Fitting a minibinder to the strands and loops of GldH

A protein surface built from strands and loops poses a mixed chemical problem. Backbone amides and carbonyls need hydrogen-bond partners, aromatic side chains offer greasy surfaces to cover, and the charged groups between them are costly to pull out of water. The site here, on the gliding motility lipoprotein GldH from Bacteroidota, has all of these features.

The target sequence, which may be one domain of the protein: MTKVSNAETKRKNTENRTGKMKTTTRTKARNKPKGFVFALFILLALCSCDQSKIFEQNVSFPDNIWLTKNKLAFEVVIEDTSSVHNVIFNIRNTDLYKYNNLWLFINTTFPDGTVFNDTIDYALANETGAWLGDGLGGFYGLKVPYRLKVKFPASGTYRFVIQQAMRENKLIGISDFGLRIEKTSI

The starting minibinder, 63 residues long: MPREFQYPEPKNLEEAREILRSLLESPKSPFTPVFPGEPYPYSSFGGGQKELIEELKKYIEEN

Predicted complex (target, then binder):
Amino acid sequence: MTKVSNAETKRKNTENRTGKMKTTTRTKARNKPKGFVFALFILLALCSCDQSKIFEQNVSFPDNIWLTKNKLAFEVVIEDTSSVHNVIFNIRNTDLYKYNNLWLFINTTFPDGTVFNDTIDYALANETGAWLGDGLGGFYGLKVPYRLKVKFPASGTYRFVIQQAMRENKLIGISDFGLRIEKTSI
Amino acid sequence: MPREFQYPEPKNLEEAREILRSLLESPKSPFTPVFPGEPYPYSSFGGGQKELIEELKKYIEEN
């Protein structure tokens, strides 16, 4: 019985294969501003990533307890009434949260003083009890839609007031809640 | 293990009517949807809206 030792095979990857010496280098190269322009172009290309965020604010709850009386207020100044936006909630829960869902009361005051109320149920866990949010250190962050692909009807200040609508006055296991508004191409 | 599902519980008739109104009037939001003719009630993954509407109607009728 003879065991052959396994040698680790490293993949040789020599991507800079210049098989020829530079044979035509008689011409003196002055400063090559093209190298700088190329580097600047790469940097500008990296900075051309779409920044769609208009607003994002998150609130952390002391001891991961969201009290019914703790109504969250977000004031957002909107100047762009022609672009399409998404209004999104950020919800972060812990493993101590007992429910698969979270009801919210959402009060929106528009710039003209009009008030609109919504009552919405969001799932936080699937049918087997696995959290839908992305887990990191026992915290599970989830983005849920409130209003998708909408235009704001007027410029000015919008006030969003969010209240947890579960039966418990001390809702254990919600660590954070936030509002995000982003511009969308469609 | 499946987790518990819960509904809001109104404290009185006034709150029950306010909750019911908000559930029924969600399509009338002042936000301007890009696609006309479809108010955008985003469907909840919790799935409890129809049941809550029925429970609230029953509560209001009984009080």

At the outset, the binder's N-terminal stretch runs along target residues including Tyr99, Asn100 and Trp103. Its first helix lies against Thr119, the following loop reaches Phe110 and Lys151, and its second helix begins beside Asp121. Each variant makes one replacement in the baseline, the best design so far. The structures and binding effects, however plausible, are computed and have not been measured.

1. Replacing binder Glu25 with Phe makes predicted affinity fall sharply. The glutamate, in the first helix, only grazes target Phe116, and the new ring finds no lasting partner. Nearby, binder Ser26 loses its hydrogen bond to target Asp118, and binder Ser22 leaves target Asn117. The ring may disturb its neighbors while offering nothing in return.

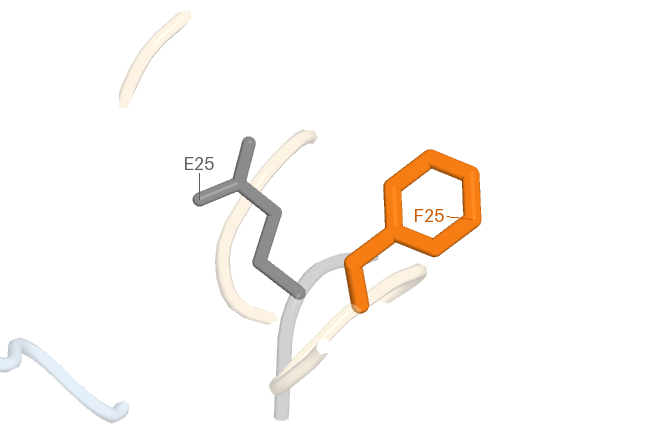
Glu25 to Phe, with no target residue near enough to draw; close-ups show the old side chain in gray, the new one in orange and target residues in blue. Dashes in these pictures mark polar contacts in a single prediction; only those that persist from model to model count as bonds in the text.

2. With binder Thr32 changed to Ile, predicted affinity is higher. This loop residue keeps its backbone hydrogen bond to target Lys151, and its side chain now rests against Lys151 and Pro153. A proline ring and the hydrocarbon stem of a lysine are natural partners for isoleucine, which probably explains the gain. Ile32 joins the baseline.

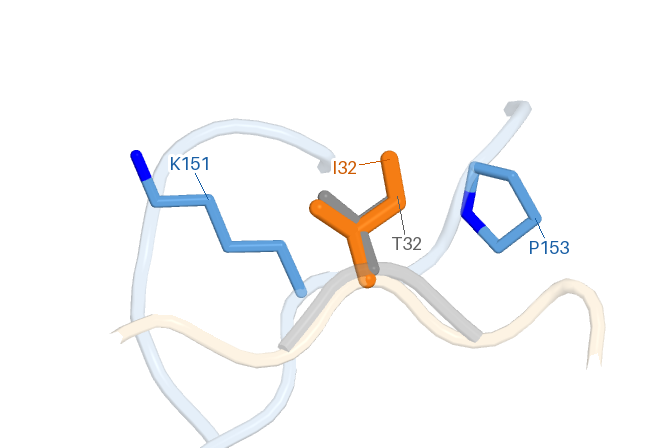
Thr32 to Ile, beside target Lys151 and Pro153.

3. Binder Ser29 to Asp is strongly disfavored by the calculation. The loop residue still touches target Phe116 and even adds a salt bridge to target Arg147. Elsewhere, however, binder Glu9 loses its salt bridge to target Arg167, and binder Arg3 its backbone hydrogen bond to target Asn100. Placing a carboxylate against an aromatic ring may cost more than the new ion pair repays.

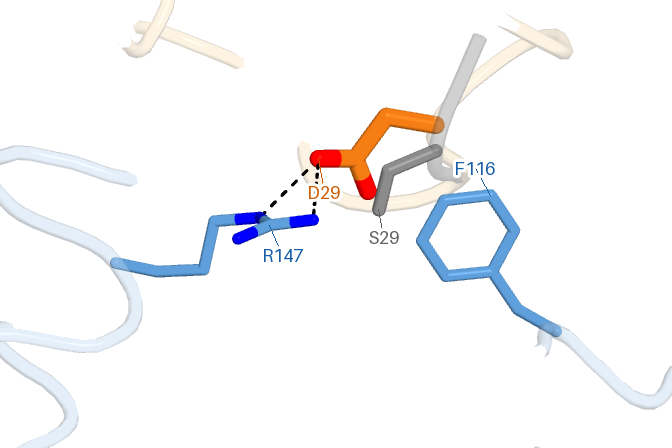
Ser29 to Asp, with target Phe116 and Arg147.

4. Changing binder Phe31 to Trp gives a much lower predicted affinity. From its loop, the phenylalanine sits in a largely hydrophobic pocket formed by target Thr108, Phe110, Arg147, Val150, Phe152, Tyr158 and Phe160. Tryptophan reaches Val87 but gives up Thr108 and Tyr158, suggesting that the larger ring cannot settle in the same way.

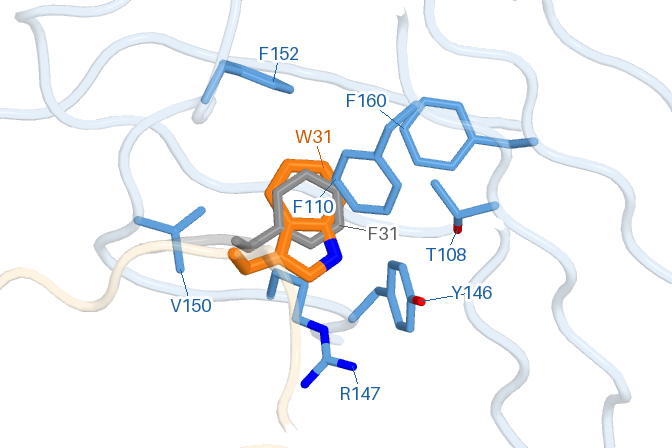
Trp in place of Phe31, among target residues including Phe110, Val150, Phe152 and Phe160.

5. Shortening binder Leu23 to Val leaves predicted affinity about the same. Both side chains pack from the first helix onto target Thr119, so the smaller one seems sufficient. The salt bridge from binder Glu9 to target Arg167 disappears here too, at no evident cost, which makes it a poor explanation for declines elsewhere. The baseline keeps Leu23.

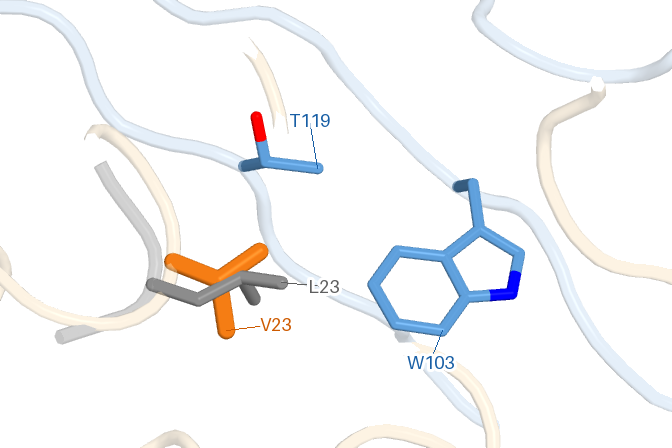
Leu23 to Val, near target Trp103 and Thr119.

6. Predicted affinity falls steeply when binder Ser26 becomes Asn. The serine, just past the first helix, hydrogen-bonds to target Asp118, whereas asparagine holds no steady contact with the target. Binder Ser22 also slips off target Asn117. Both side chains are polar, but the longer amide probably cannot put its donor where the short hydroxyl does.

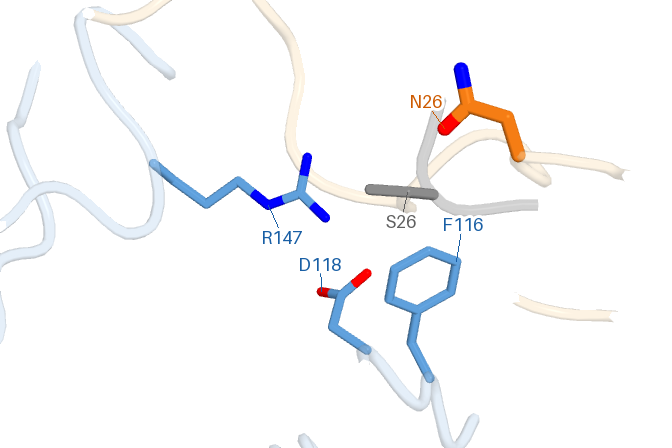
Ser26 to Asn, with target Phe116, Asp118 and Arg147.

7. For binder Gly47 to Leu, predicted affinity is lower. The glycine, in the loop leading into the second helix, just brushes target Asp121. Leucine makes no lasting contact, and neighboring binder Gly46 loses its backbone hydrogen bond to Asp121. A greasy side chain left without a partner may be part of the cost.

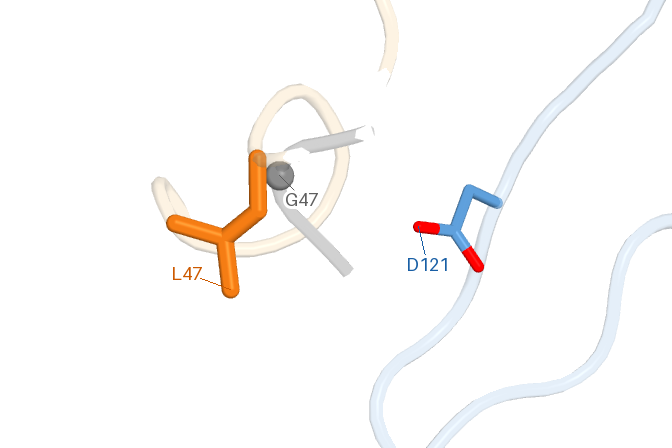
Gly47 to Leu, next to target Asp121.

8. Putting Lys in place of binder Gly47 has little effect on predicted affinity. Like leucine, it finds no steady partner, and the bond from binder Gly46 to target Asp121 is again lost. The contacts therefore do not explain the difference, though lysine may simply be more comfortable in water. Gly47 stays.

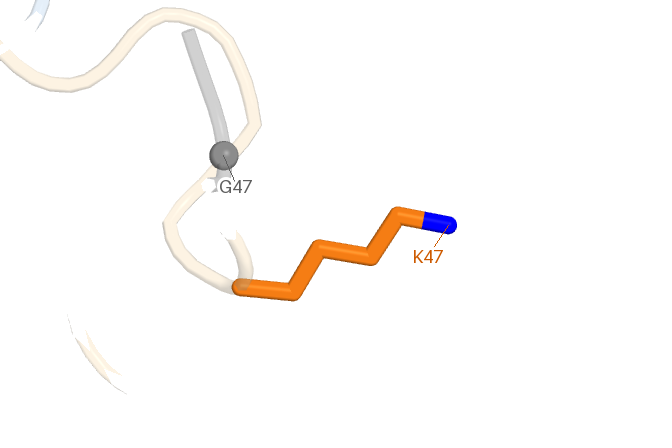
Gly47 to Lys, with the old binder overlaid on the new pose and no target residue close enough to show.

9. Binder Phe5 to His is favored by the calculation. In the N-terminal stretch, the phenylalanine lies against target Asn100, Asn101 and Asp121, a distinctly polar patch. Histidine stays packed on both asparagines and adds hydrogen bonds to Asn101 and Asp121. A flat ring that can also donate and accept hydrogen bonds appears better matched to these neighbors, and His5 is carried forward.

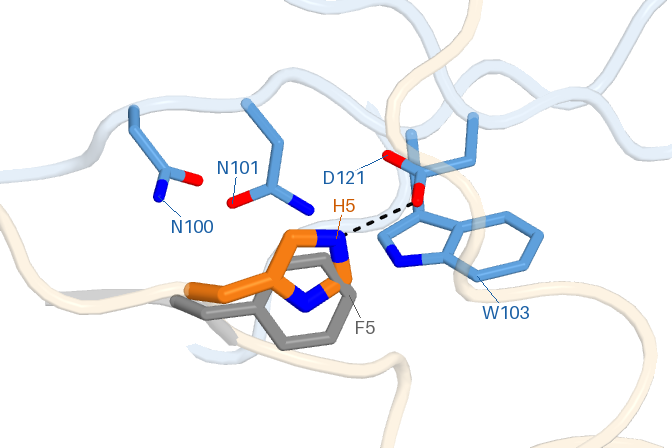
Phe5 to His, among target Asn100, Asn101, Trp103 and Asp121.

10. When binder Ile32 becomes Asp, predicted affinity falls. The backbone hydrogen bond to target Lys151 survives, but the packing on Lys151 and Pro153 is gone, and no salt bridge to the lysine replaces it. Next door, binder Phe31 loses touch with target Tyr158. The missing packing is a plausible cause.

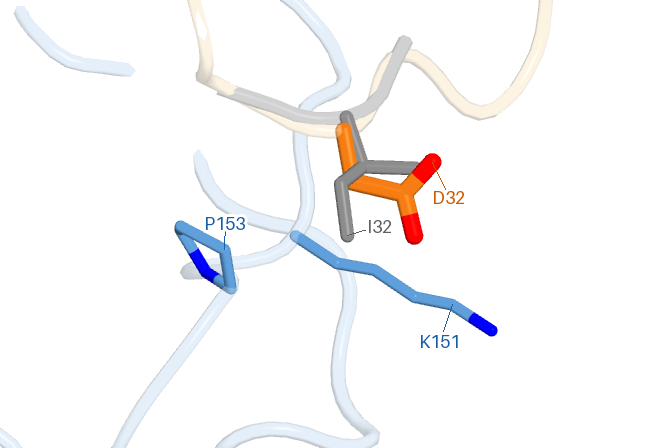
Ile32 to Asp, beside target Lys151 and Pro153.

11. Predicted affinity rises with binder Tyr42 changed to Ser. Neither residue makes a lasting contact with the target from this loop position, so the contacts offer no explanation. An effect on the loop's own shape is possible but unproven. Ser42 enters the baseline alongside His5 and Ile32.

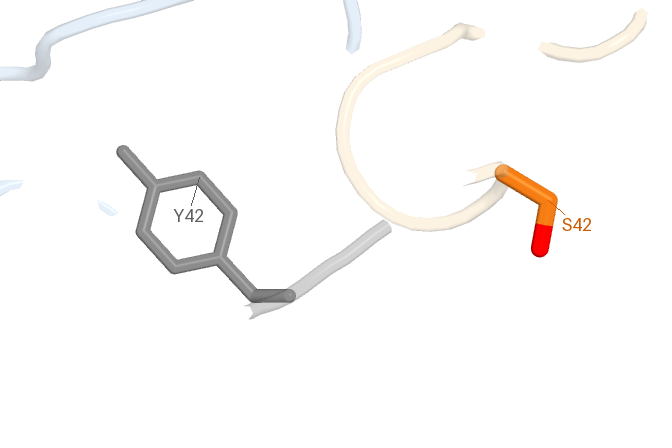
Tyr42 to Ser, with the old binder superimposed on the new pose and no target residue within drawing range.

12. Enlarging binder Ile19 to Trp leaves predicted affinity far lower. Isoleucine packs from the first helix onto target Phe105 and Thr119, while tryptophan keeps only Phe105. Further along, binder Ser26 loses hydrogen bonds to target Asp118 and Arg147. The bulky ring may keep the helix from seating closely.

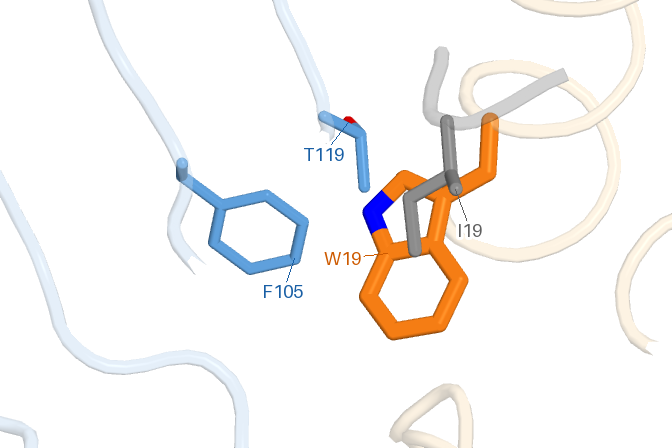
Ile19 to Trp, with target Phe105 and Thr119.

13. The calculation heavily disfavors binder Gly48 to Ser. At the start of the second helix, glycine hydrogen-bonds to target Asp121 through its backbone, and serine does so through its side chain instead. Binder Glu38 loses a salt bridge to target Lys149, and binder Tyr40 lets go of target Leu148. Although other contacts form, even a small side chain here seems to shift the preceding loop unfavorably.

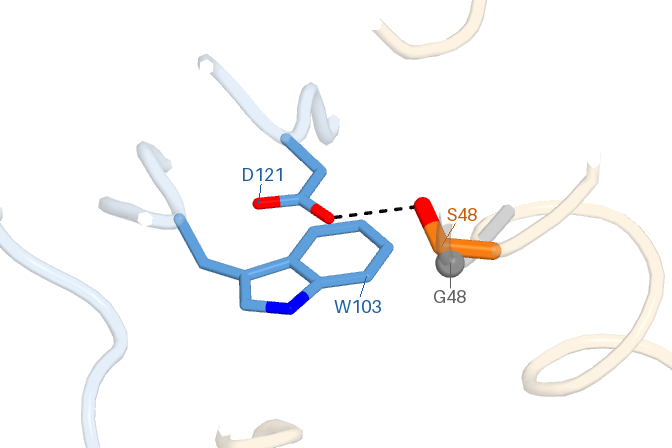
Gly48 to Ser, near target Trp103 and Asp121.

14. Binder Ile32 to Asp, now on the baseline containing Ser42, leaves predicted affinity essentially unchanged. This time aspartate keeps some packing on target Lys151 as well as the backbone bond, though it misses Pro153. Binder Phe35 and Tyr40 gain contacts with target Lys149 and Pro145, respectively, perhaps offsetting the hydrogen bonds that binder Ser26 loses to target Arg147. The cost of a replacement can apparently depend on its background. Ile32 is retained.

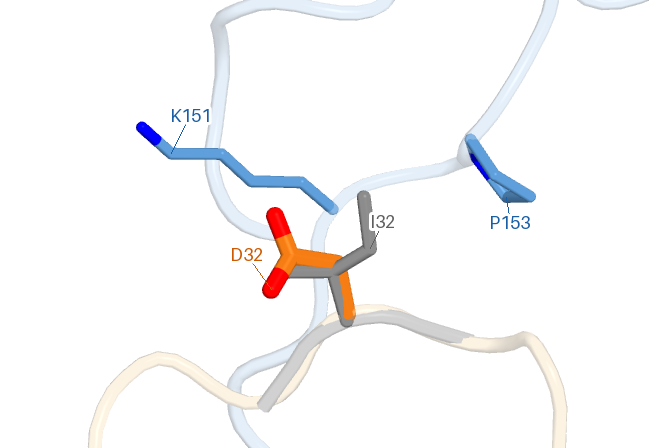
Ile32 to Asp on the Ser42 baseline, with target Lys151 and Pro153.

15. With binder Ile32 changed to Glu, predicted affinity also holds level. Glutamate preserves the backbone bond and packs on both target Lys151 and Pro153, and the surrounding contacts shift as in the previous variant. Its longer carbon stem can probably stand in for isoleucine, but no salt bridge appears, and the baseline is unchanged.

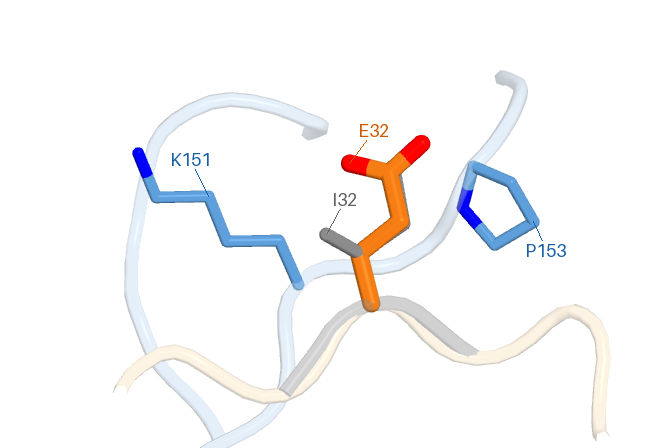
Ile32 to Glu, against target Lys151 and Pro153.

16. Swapping binder Phe31 for Gln sends predicted affinity down sharply. Of the whole target pocket, glutamine touches only Val150, and binder Ser26 loses its hydrogen bonds to target Asp118 and Arg147. A polar amide is presumably a poor substitute for a hydrocarbon ring among so many aromatic side chains.

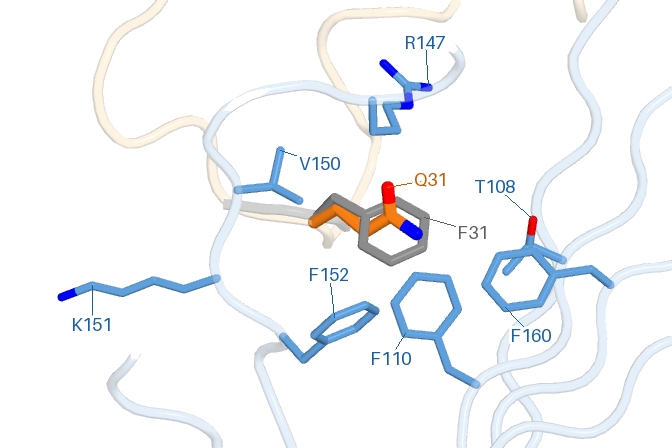
Gln in place of Phe31, with target residues including Phe110, Val150, Phe152 and Phe160.

17. Binder Phe31 to Leu makes no appreciable difference to predicted affinity. Leucine keeps target Phe110, Arg147, Val150 and Phe152 while missing Thr108, Tyr158 and Phe160. Taken with tryptophan and glutamine, this suggests that the pocket needs a hydrophobic side chain of moderate size, which need not be aromatic. Phe31 remains.

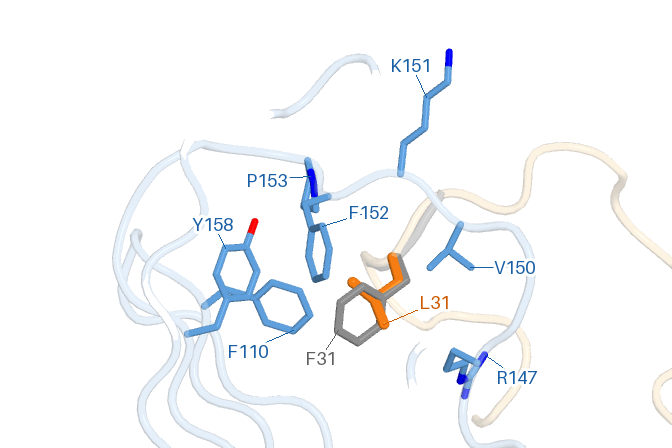
Leu in place of Phe31, with target residues including Phe110, Arg147, Val150 and Phe152.

The best design overall is variant 11, which combines Phe5 to His, Thr32 to Ile and Tyr42 to Ser. Its predicted affinity is much higher than that of the starting design, and its interface is modelled with confidence.

The final sequence: MPREHQYPEPKNLEEAREILRSLLESPKSPFIPVFPGEPYPSSSFGGGQKELIEELKKYIEEN

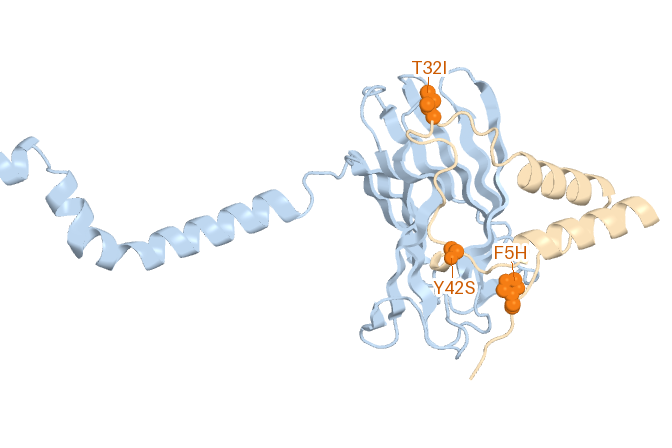
The whole final complex, with the target in pale blue, the binder in pale orange and the side chains that differ from the start as orange spheres.

For this target, the predictions favor Phe or Leu at binder position 31, filling the pocket around target Phe110, Val150 and Phe152. Position 32 bonds to target Lys151 through its backbone and does well with a side chain that covers Lys151 and Pro153, such as Ile or Glu. In the first helix, compact hydrophobic residues suit target Phe105 and Thr119: Ile at 19, and Leu or Val at 23.

The polar contacts call for precise fits. The calculation prefers binder His5 against target Asn101 and Asp121, Ser26 against Asp118, and Gly48 presenting its backbone to Asp121. It also prefers Ser to Tyr at 42, for reasons that remain unclear. Binder Arg3 and Gln6 form a hydrogen-bond network around target Tyr99 and Asn100, though neither was varied.

The predictions argue against tryptophan at binder positions 19 and 31, a polar amide at 26 or 31, aspartate at 29, serine at 48, and greasy side chains with nothing to pack against at 25 and 47.